Designing a nanobody against UPF0235 protein KDB31_10990

The target, UPF0235 protein KDB31_10990 from Acidimicrobiales: MSEAVWAQQTDRGWVLRIRVQPSAGRSKVVGEHGGALKVRVAAPANEGKANAELVRFLAKTLGVSRGSVELVSGERSRDKAVAVQCDADAIQGLASDLRGR

The starting nanobody (VHH): DVQLVESGGGLVQPGGSLRLSCAASGDTSGIFDTGWYRQAPGKQRELVATIFIRGGTNYADSVKGRFTISRDNAKNTVYLQMNSLRPEDTAVYYCNAASLKGDRIDGEYWGQGTLVTVSS

Predicted structure:
Amino acid sequence: MSEAVWAQQTDRGWVLRIRVQPSAGRSKVVGEHGGALKVRVAAPANEGKANAELVRFLAKTLGVSRGSVELVSGERSRDKAVAVQCDADAIQGLASDLRGR
Amino acid sequence: DVQLVESGGGLVQPGGSLRLSCAASGDTSGIFDTGWYRQAPGKQRELVATIFIRGGTNYADSVKGRFTISRDNAKNTVYLQMNSLRPEDTAVYYCNAASLKGDRIDGEYWGQGTLVTVSS
Repeated sequence: MSEAVWAQQTDRGWVLRIRVQPSAGRSKVVGEHGGALKVRVAAPANEGKANAELVRFLAKTLGVSRGSVELVSGERSRDKAVAVQCDADAIQGLASDLRGR
Repeated sequence: DVQLVESGGGLVQPGGSLRLSCAASGDTSGIFDTGWYRQAPGKQRELVATIFIRGGTNYADSVKGRFTISRDNAKNTVYLQMNSLRPEDTAVYYCNAASLKGDRIDGEYWGQGTLVTVSS
């Protein structure tokens, strides 16, 4: 399987490179750019709400519990790292979806 | 580099309790995810519990409600409190940690293990 450039594997999961875009609409994975997964985040532009929505959205998208996802870098930046405890099938499925678009 | 040293294993009767410690030393500032695995004789190593640096936890179904993972950042130590122990919990318990530098995985580390034996 092709390795997604935005996902680095660990023994128990992945660290994802995320570029966040603010949005008034729904949260959505919108593409890949510059080695990051671009994610539109439907939350007020302030502080912790956008970070909380990103984590909630990724947990839902990857089919894992909220406790399996944590923002680990970039708390106040659009360029973030998010740790996720999920299997490779979840990452592969998301990567395949994006490339099939 | 990071070094992980487990301690707290031993022999205990069914229904008893033990607390395992995983002490981290070296360049520990980037650790974001620490976990406990176990391996019983003749079995594959399995994940038991994990804790993220900011407190998110996860547990294997077989230990939920009996085991609690926690962290003391001042001591760079992660604990596994094991209650209501059963013979099937007998295993060597290993600590594992992953670290970041910036947005890049910097390393993954393992301890040498501590033996837990649950027997009458």

The site spans the target's strands and a loop carrying Thr10, Asp11 and Arg12. In the binder's first recognition loop, CDR1, Phe32 rests on target Val15, Val72 and Ala83, while binder Asp33 forms a salt bridge with target Arg12. CDR2 lies around target Glu70, and CDR3 reaches target Gln8, Val15 and Arg17.

Every structure and every effect on binding described here comes from computation, not experiment. Numbering runs sequentially along each chain and follows no antibody scheme. Residues belong to the binder unless marked as the target's. Substitutions are made in the working design, the best so far, which begins as the starting nanobody.

1. Problem: Does changing phenylalanine 52 to leucine and glycine 56 to asparagine do anything to predicted binding? Solution: Yes, it weakens it greatly. Phe52 originally lies against target Ser68, Val69, Glu70, Ala83 and Gln85. The variant cannot be placed reliably on the target, so there are no new contacts to explain the loss, and the working design stays.

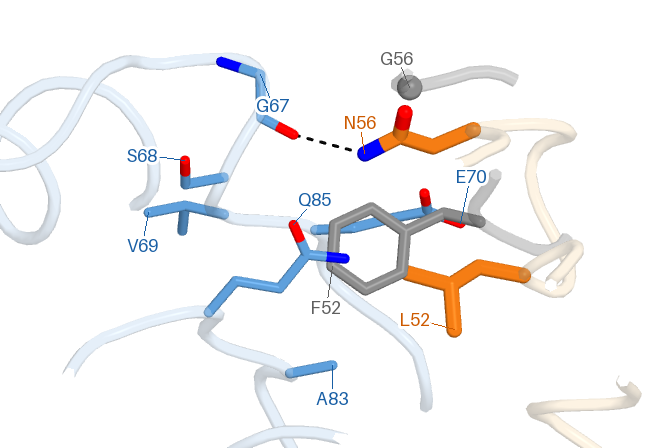
Phenylalanine 52 to leucine and glycine 56 to asparagine near target Gly67 and Glu70, with old side chains gray, new ones orange and target residues blue. Dashes in these pictures mark polar contacts in a single prediction; only those that persist from model to model count as bonds in the text.

2. Problem: Does the variant with glycine 56 to asparagine and alanine 98 to leucine gain or lose predicted affinity? Solution: Neither; it is about unchanged. Asn56 meets target Gly67 and hydrogen-bonds to the backbone of target Val69, while Leu98 reaches target Thr10 and Arg12. Glu108 lets go of target Thr10 and the Asp11 backbone, perhaps offsetting those gains. The pair is not kept.

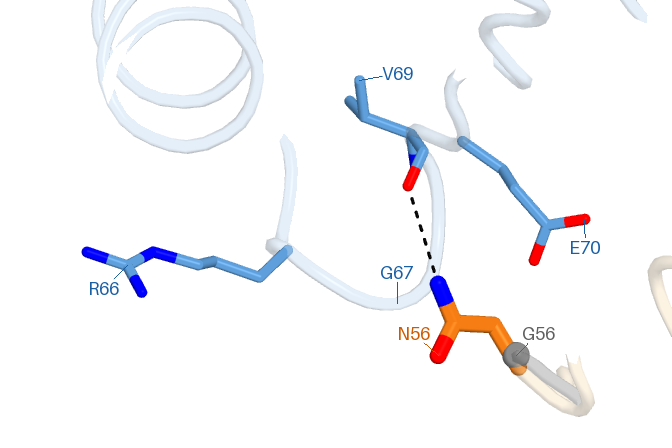
Glycine 56 to asparagine, beside target Gly67, Val69 and Glu70.

3. Problem: With phenylalanine 52 to leucine, isoleucine 53 to valine and glutamate 108 to serine, is this predicted to be a poorer binder than the working design? Solution: Yes, a poorer one. Leu52 retains only target Glu70 among the ring's partners. Val53 trades a backbone hydrogen bond to target Glu70 for contact with target Val72, and Ser108 hydrogen-bonds to target Asp11. No single substitution can be blamed, and the design is set aside.

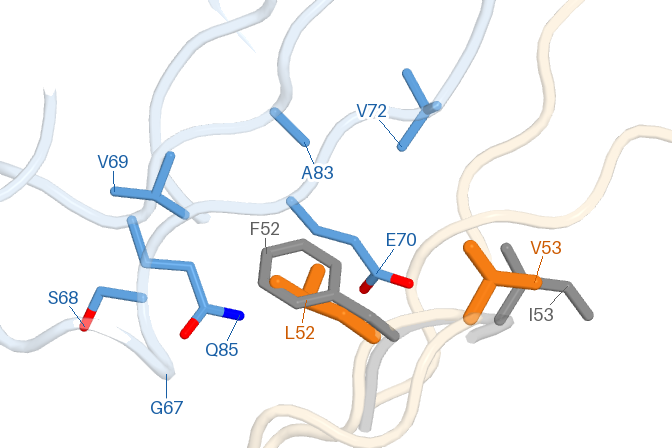
Phenylalanine 52 to leucine and isoleucine 53 to valine, near target Glu70 and Val72.

4. Problem: If we change glycine 56 to asparagine and asparagine 96 to tryptophan, would you expect a stronger or weaker binder? Solution: Much weaker, by prediction. Asn96 hydrogen-bonds to target Arg12 in the working design, which stays. A bulky indole may not fit there, but without a trustworthy model of the complex this is conjecture.

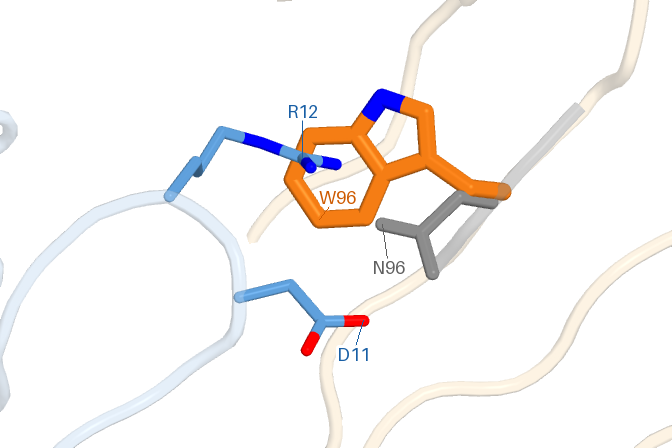
Asparagine 96 to tryptophan, overlaid on the earlier pose beside target Asp11 and Arg12.

5. Problem: Do threonine 50 to leucine, phenylalanine 52 to glycine and arginine 104 to phenylalanine affect modelled binding at all? Solution: Yes, they weaken it sharply and are dropped. No dependable pose emerges. Leucine cannot supply Thr50's hydrogen bond to target Gln85, and glycine removes all side-chain packing at position 52; either could contribute.

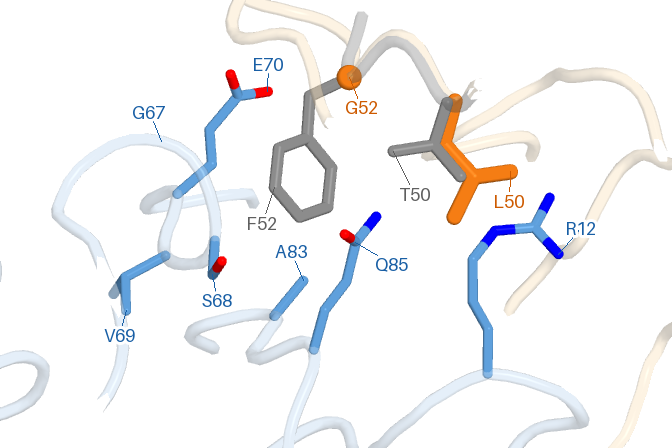
Phenylalanine 52 to glycine and threonine 50 to leucine, overlaid on the earlier pose near target Arg12, Glu70 and Gln85.

6. Problem: Tell me whether the variant with isoleucine 53 to valine, alanine 98 to leucine and aspartate 103 to phenylalanine gains or loses affinity. Solution: It gains predicted affinity. Position 103 gives up its salt bridge to target Arg17, but the new ring lies against target Arg17, Asp79, Lys80 and Ala81. Charged residues have hydrocarbon stems, which may explain why this patch accepts an aromatic ring. Leu98 adds contact with target Thr10 and Arg12, and Val53 keeps the backbone bond to target Glu70. All three enter the working design, with the credit undivided.

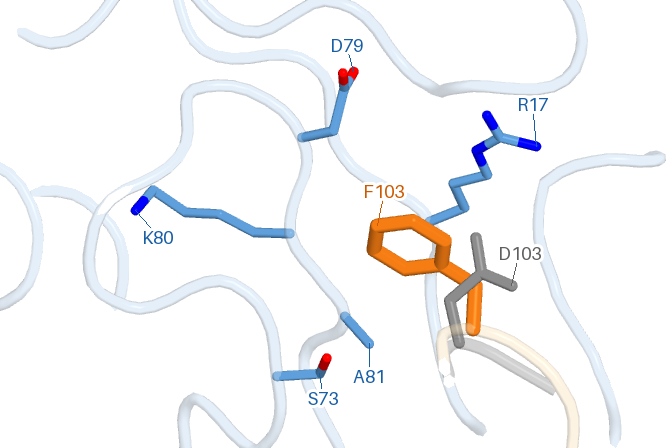
Aspartate 103 to phenylalanine, among target Arg17, Asp79, Lys80 and Ala81.

7. Problem: Do aspartate 33 to serine, phenylalanine 52 to glutamate and phenylalanine 103 to leucine make a poorer predicted binder? Solution: Yes, far poorer, so the working design stands. The variant's placement is uncertain. Plausibly, it suffers from losing Asp33's salt bridge with target Arg12, or from bringing a negative charge near target Glu70.

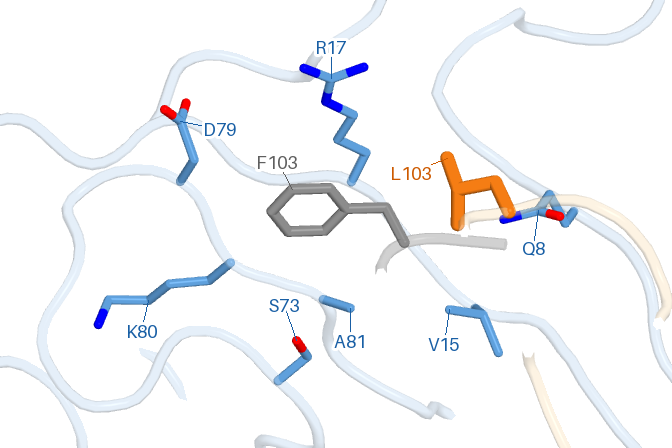
Phenylalanine 103 to leucine, overlaid on the earlier pose near target Arg17, Lys80 and Ala81.

8. Problem: After phenylalanine 52 to leucine and glycine 102 to asparagine, would you call the binder stronger or weaker? Solution: Stronger, as computed, and both substitutions join the working design. Leu52 touches target Glu70 and Ala83, a smaller footprint than before. Asn102 loses a backbone bond to target Ser73 and only grazes target Arg17. The benefit may lie with their neighbours: Val53 now reaches target Val72, Leu100 reaches target Ala81, and Phe103 reaches target Ser73.

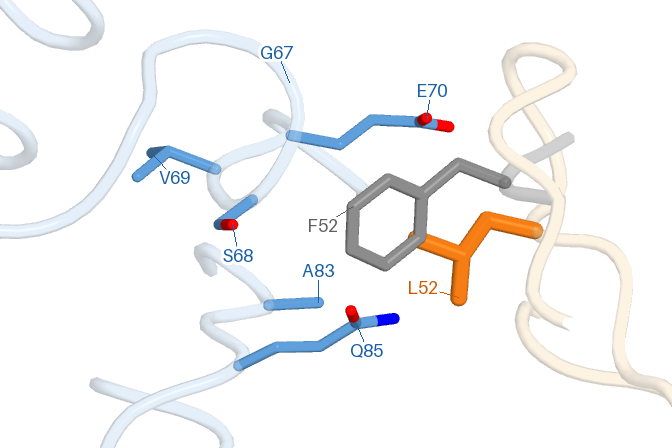
Phenylalanine 52 to leucine, beside target Glu70, Ala83 and Gln85.

9. Problem: Does changing phenylalanine 32 to glutamine, aspartate 33 to glutamine and leucine 52 to tyrosine do anything to predicted binding? Solution: Yes, it weakens it severely. Gln32 loses the ring's hold on target Val15 and Val72, and the salt bridge to target Arg12 disappears. The nanobody docks differently, with Tyr52 against target Asp89 and Ala90, suggesting that it has lost its original anchors. Nothing is kept.

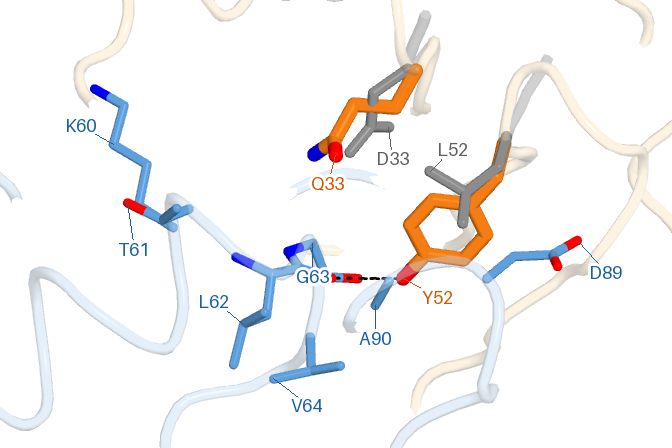
Leucine 52 to tyrosine and aspartate 33 to glutamine near target Leu62, Gly63 and Asp89, with the old binder overlaid on the new pose.

10. Problem: Is affinity gained or lost with glycine 56 to threonine, asparagine 96 to isoleucine and isoleucine 105 to leucine? Solution: Predicted affinity is lost, and the design is discarded. Thr56 hydrogen-bonds to target Glu70, but Ile96 cannot keep the bond to target Arg12. Leu105 shifts from target Val15 to target Thr10, so a poorer hydrophobic fit may share the blame.

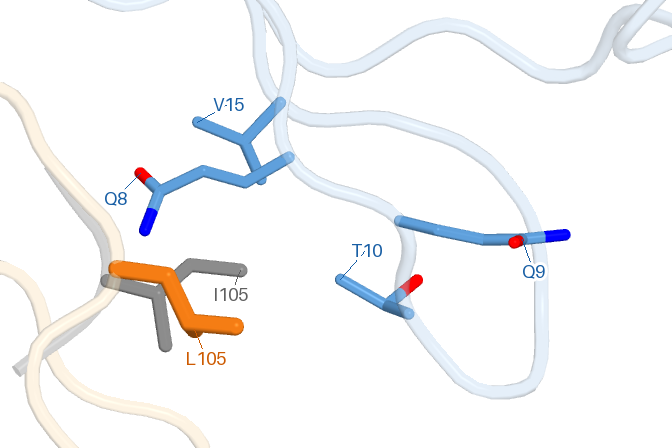
Isoleucine 105 to leucine, near target Gln8, Thr10 and Val15.

11. Problem: Is the variant with phenylalanine 32 to leucine, aspartate 33 to alanine and glycine 35 to asparagine a poorer binder than the working design? Solution: Yes, it is predicted to be much poorer, and is not adopted. It finds no convincing position on the target. Possible causes include a smaller side chain against target Val15 and Val72, and the loss of the charge facing target Arg12.

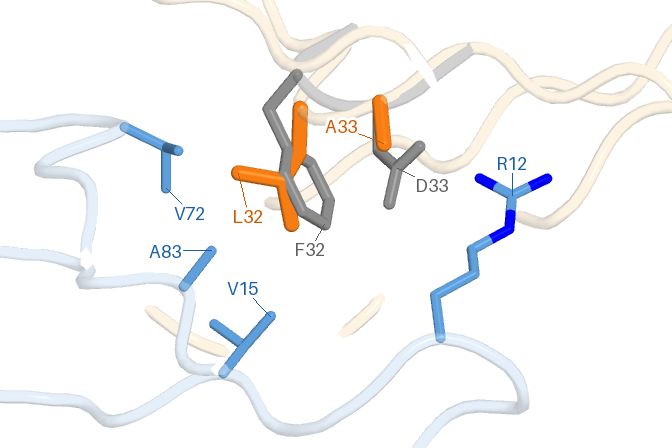
Phenylalanine 32 to leucine and aspartate 33 to alanine, overlaid on the earlier pose near target Arg12, Val15 and Val72.

12. Problem: If we change aspartate 33 to histidine, threonine 50 to serine and asparagine 96 to tyrosine, is the result stronger or weaker? Solution: Weaker in the model, so the working design remains. The old residues all engage target Arg12, through a salt bridge, packing or a hydrogen bond, and none of their replacements does. Leu47 and Tyr59 pick up that arginine, apparently without making up the difference.

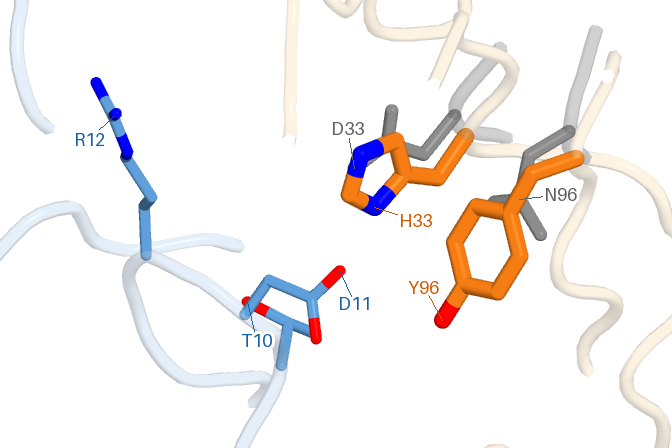
Aspartate 33 to histidine and asparagine 96 to tyrosine, beside target Thr10, Asp11 and Arg12.

13. Problem: Do aspartate 33 to glutamate, glycine 56 to asparagine and glutamate 108 to serine alter computed binding at all? Solution: Yes, they strengthen it, and this becomes the working design. Asn56 both hydrogen-bonds to and rests against target Glu70, where glycine offers only a backbone bond. Glu33 still touches target Arg12 but forms no salt bridge, and position 108 has no lasting contact before or after. Extra packing, including Tyr37 on target Asp11 and Leu52 on target Arg12, may outweigh the contacts that Asn96 and Leu98 lose with that arginine.

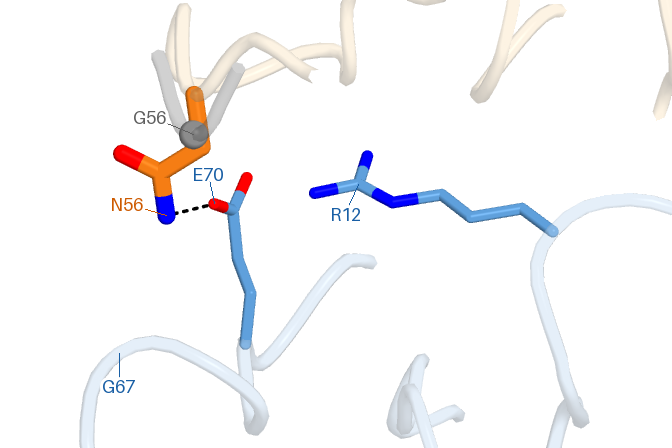
Glycine 56 to asparagine, near target Arg12, Gly67 and Glu70.

14. Problem: Tell me whether leucine 52 to tyrosine, asparagine 56 to aspartate and arginine 104 to asparagine raise or lower predicted affinity. Solution: They lower it greatly and are dropped. The modelled complex is too uncertain to read. Asp56 might repel target Glu70, and the shorter Asn104 might miss the arginine's contacts with target Val5, Gln8 and Arg17.

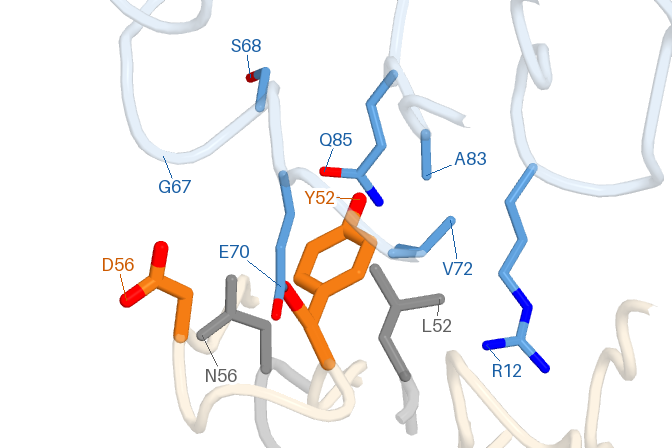
Leucine 52 to tyrosine and asparagine 56 to aspartate, near target Arg12 and Glu70.

15. Problem: Do phenylalanine 32 to arginine, glutamate 33 to serine and leucine 52 to phenylalanine give a poorer modelled binder? Solution: Yes, a far poorer one. Arg32 keeps target Val72 but loses target Val15, and a charge probably suits this greasy patch badly. Ser33 hydrogen-bonds to target Arg12 and Phe52 meets target Glu70 and Val72, yet Arg54 loses its backbone bond and packing with target Glu70. The working design is unchanged.

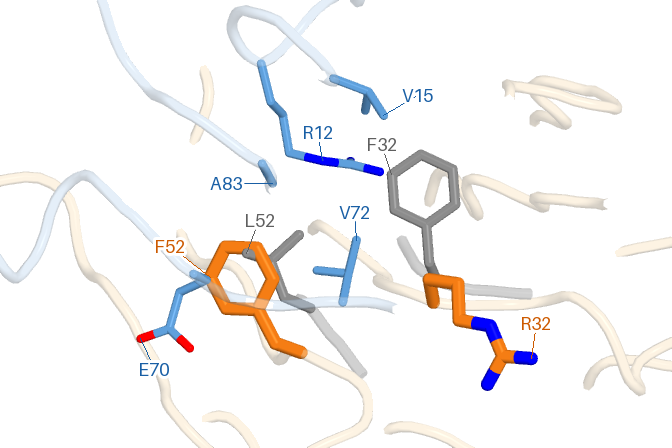
Leucine 52 to phenylalanine and phenylalanine 32 to arginine, near target Val15, Glu70 and Val72.

16. Problem: With glutamate 33 to serine, leucine 98 to glutamate and asparagine 102 to aspartate, would you expect stronger or weaker binding? Solution: The prediction is weaker, and the design is set aside. Ser33 hydrogen-bonds to target Arg12 and Glu98 forms a salt bridge with it, while Asp102 has no stable partner. Glu98 also approaches the like charge of target Asp11. That repulsion, with Tyr37's lost grip on the same aspartate, may outweigh the new bonds.

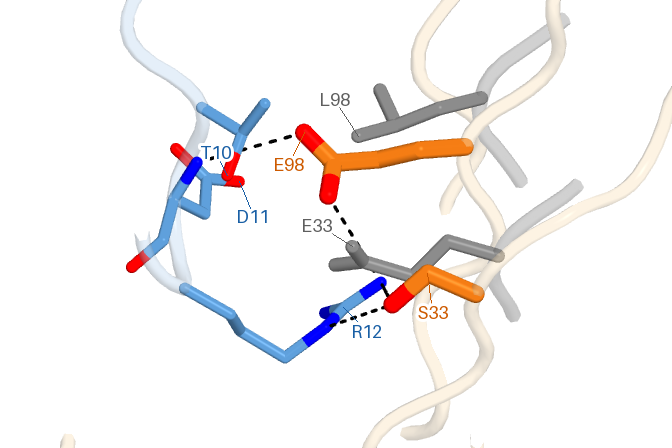
Leucine 98 to glutamate and glutamate 33 to serine, beside target Thr10, Asp11 and Arg12.

17. Problem: Does changing valine 53 to isoleucine, asparagine 102 to glycine and phenylalanine 103 to glycine do anything to predicted binding? Solution: Yes, it weakens it greatly. Positions 53 and 102 keep their contacts, but Gly103 merely brushes target Arg17 and Ala81, and Leu100 also leaves target Ala81. Losing the ring's broad packing is the likeliest cause, though it is not tested alone. Nothing carries forward.

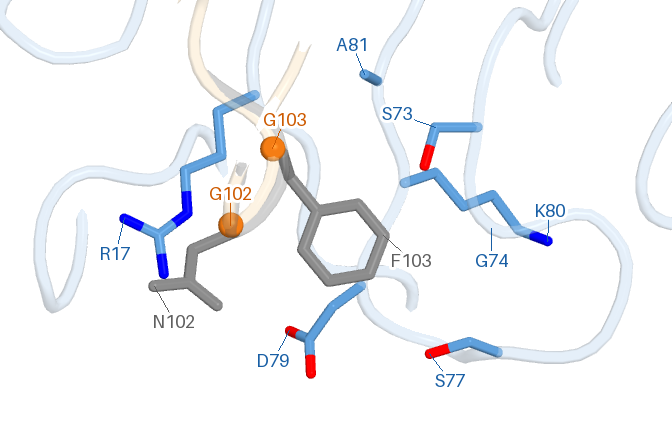
Phenylalanine 103 to glycine and asparagine 102 to glycine, near target Arg17, Ser73 and Ala81.

18. Problem: Does the variant with threonine 50 to leucine, arginine 54 to methionine and phenylalanine 103 to leucine gain or lose computed affinity? Solution: It loses a great deal and is rejected. Leu50 settles against target Arg12, Met54 preserves the contacts with target Glu70, and Leu103 keeps the ring's partners except target Ser73. Leu100 slips from target Ala81, and Arg104 from target Arg17. These modest changes do not fully explain so large a loss.

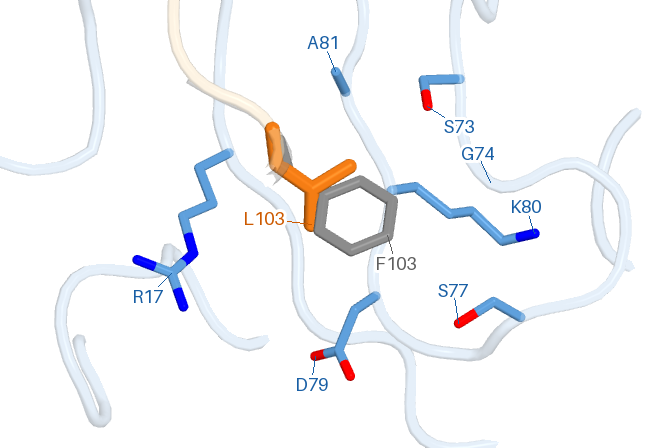
Phenylalanine 103 to leucine, among target Arg17, Ser73, Asp79 and Ala81.

19. Problem: With arginine 104 to asparagine and isoleucine 105 to valine, is the binder predicted to be poorer than the working design? Solution: Yes, much poorer, so neither is kept. Val105 preserves the contacts with target Gln8 and Val15. Asn104, however, loses the hydrogen bond to the backbone of target Val5 and only skims target Gln8 and Arg17, suggesting that arginine's reach matters here.

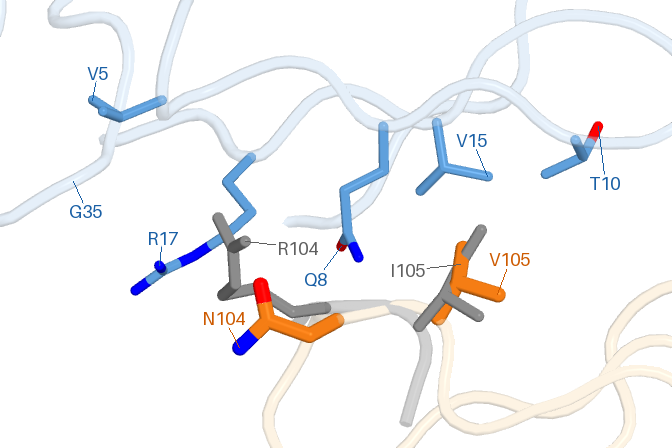
Isoleucine 105 to valine and arginine 104 to asparagine, near target Val5, Gln8, Val15 and Arg17.

The best overall is design 13, predicted to bind far better than the starting nanobody: DVQLVESGGGLVQPGGSLRLSCAASGDTSGIFETGWYRQAPGKQRELVATILVRGNTNYADSVKGRFTISRDNAKNTVYLQMNSLRPEDTAVYYCNALSLKNFRIDGSYWGQGTLVTVSS

It carries Val53, Leu98 and Phe103 from design 6, Leu52 and Asn102 from design 8, and its own Glu33, Asn56 and Ser108. Its interface is modelled with confidence.

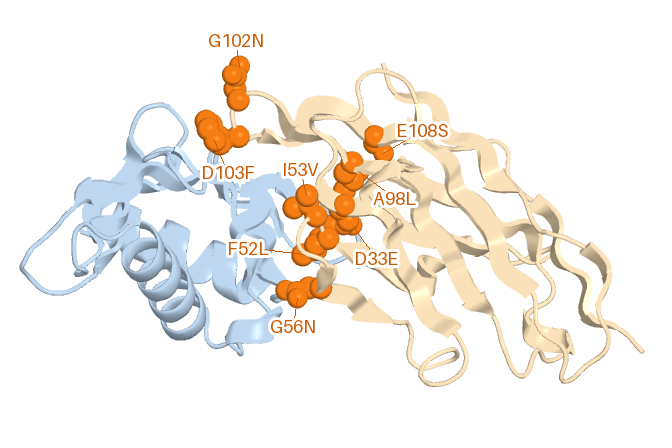
The whole final complex, with the target pale blue, the binder pale orange and side chains that differ from the start as orange spheres.

What does this target want from a binder? Across its strands, the predictions favor broad packing: an aromatic ring at position 103 against target Arg17, Ser73 and Asp79 to Ala81, and another at 32 over target Val15 and Val72. Nearby, they favor Leu100 on target Ala81, a long arginine at 104 reaching target Val5, and isoleucine at 105, whose backbone bonds to target Gln8.

Around target Glu70 and Val72, they favor aliphatic Leu52 and Val53, with hydrogen bonds from Asn56 and the backbone of Arg54. At the target's Thr10 to Arg12 loop, they favor Leu98, Tyr37 and an acidic residue at 33, though a salt bridge is not required. These preferences are inferred from grouped substitutions and depend on context: Leu52 and Asn56 fare very badly together in the starting nanobody, yet both belong to the best design.

The predictions go against designs that shrink Phe103 or Arg104, replace Phe32, remove the acid at 33, or put a bulky or hydrophobic residue at 96. They also suggest avoiding new negative charges beside target Glu70 or Asp11.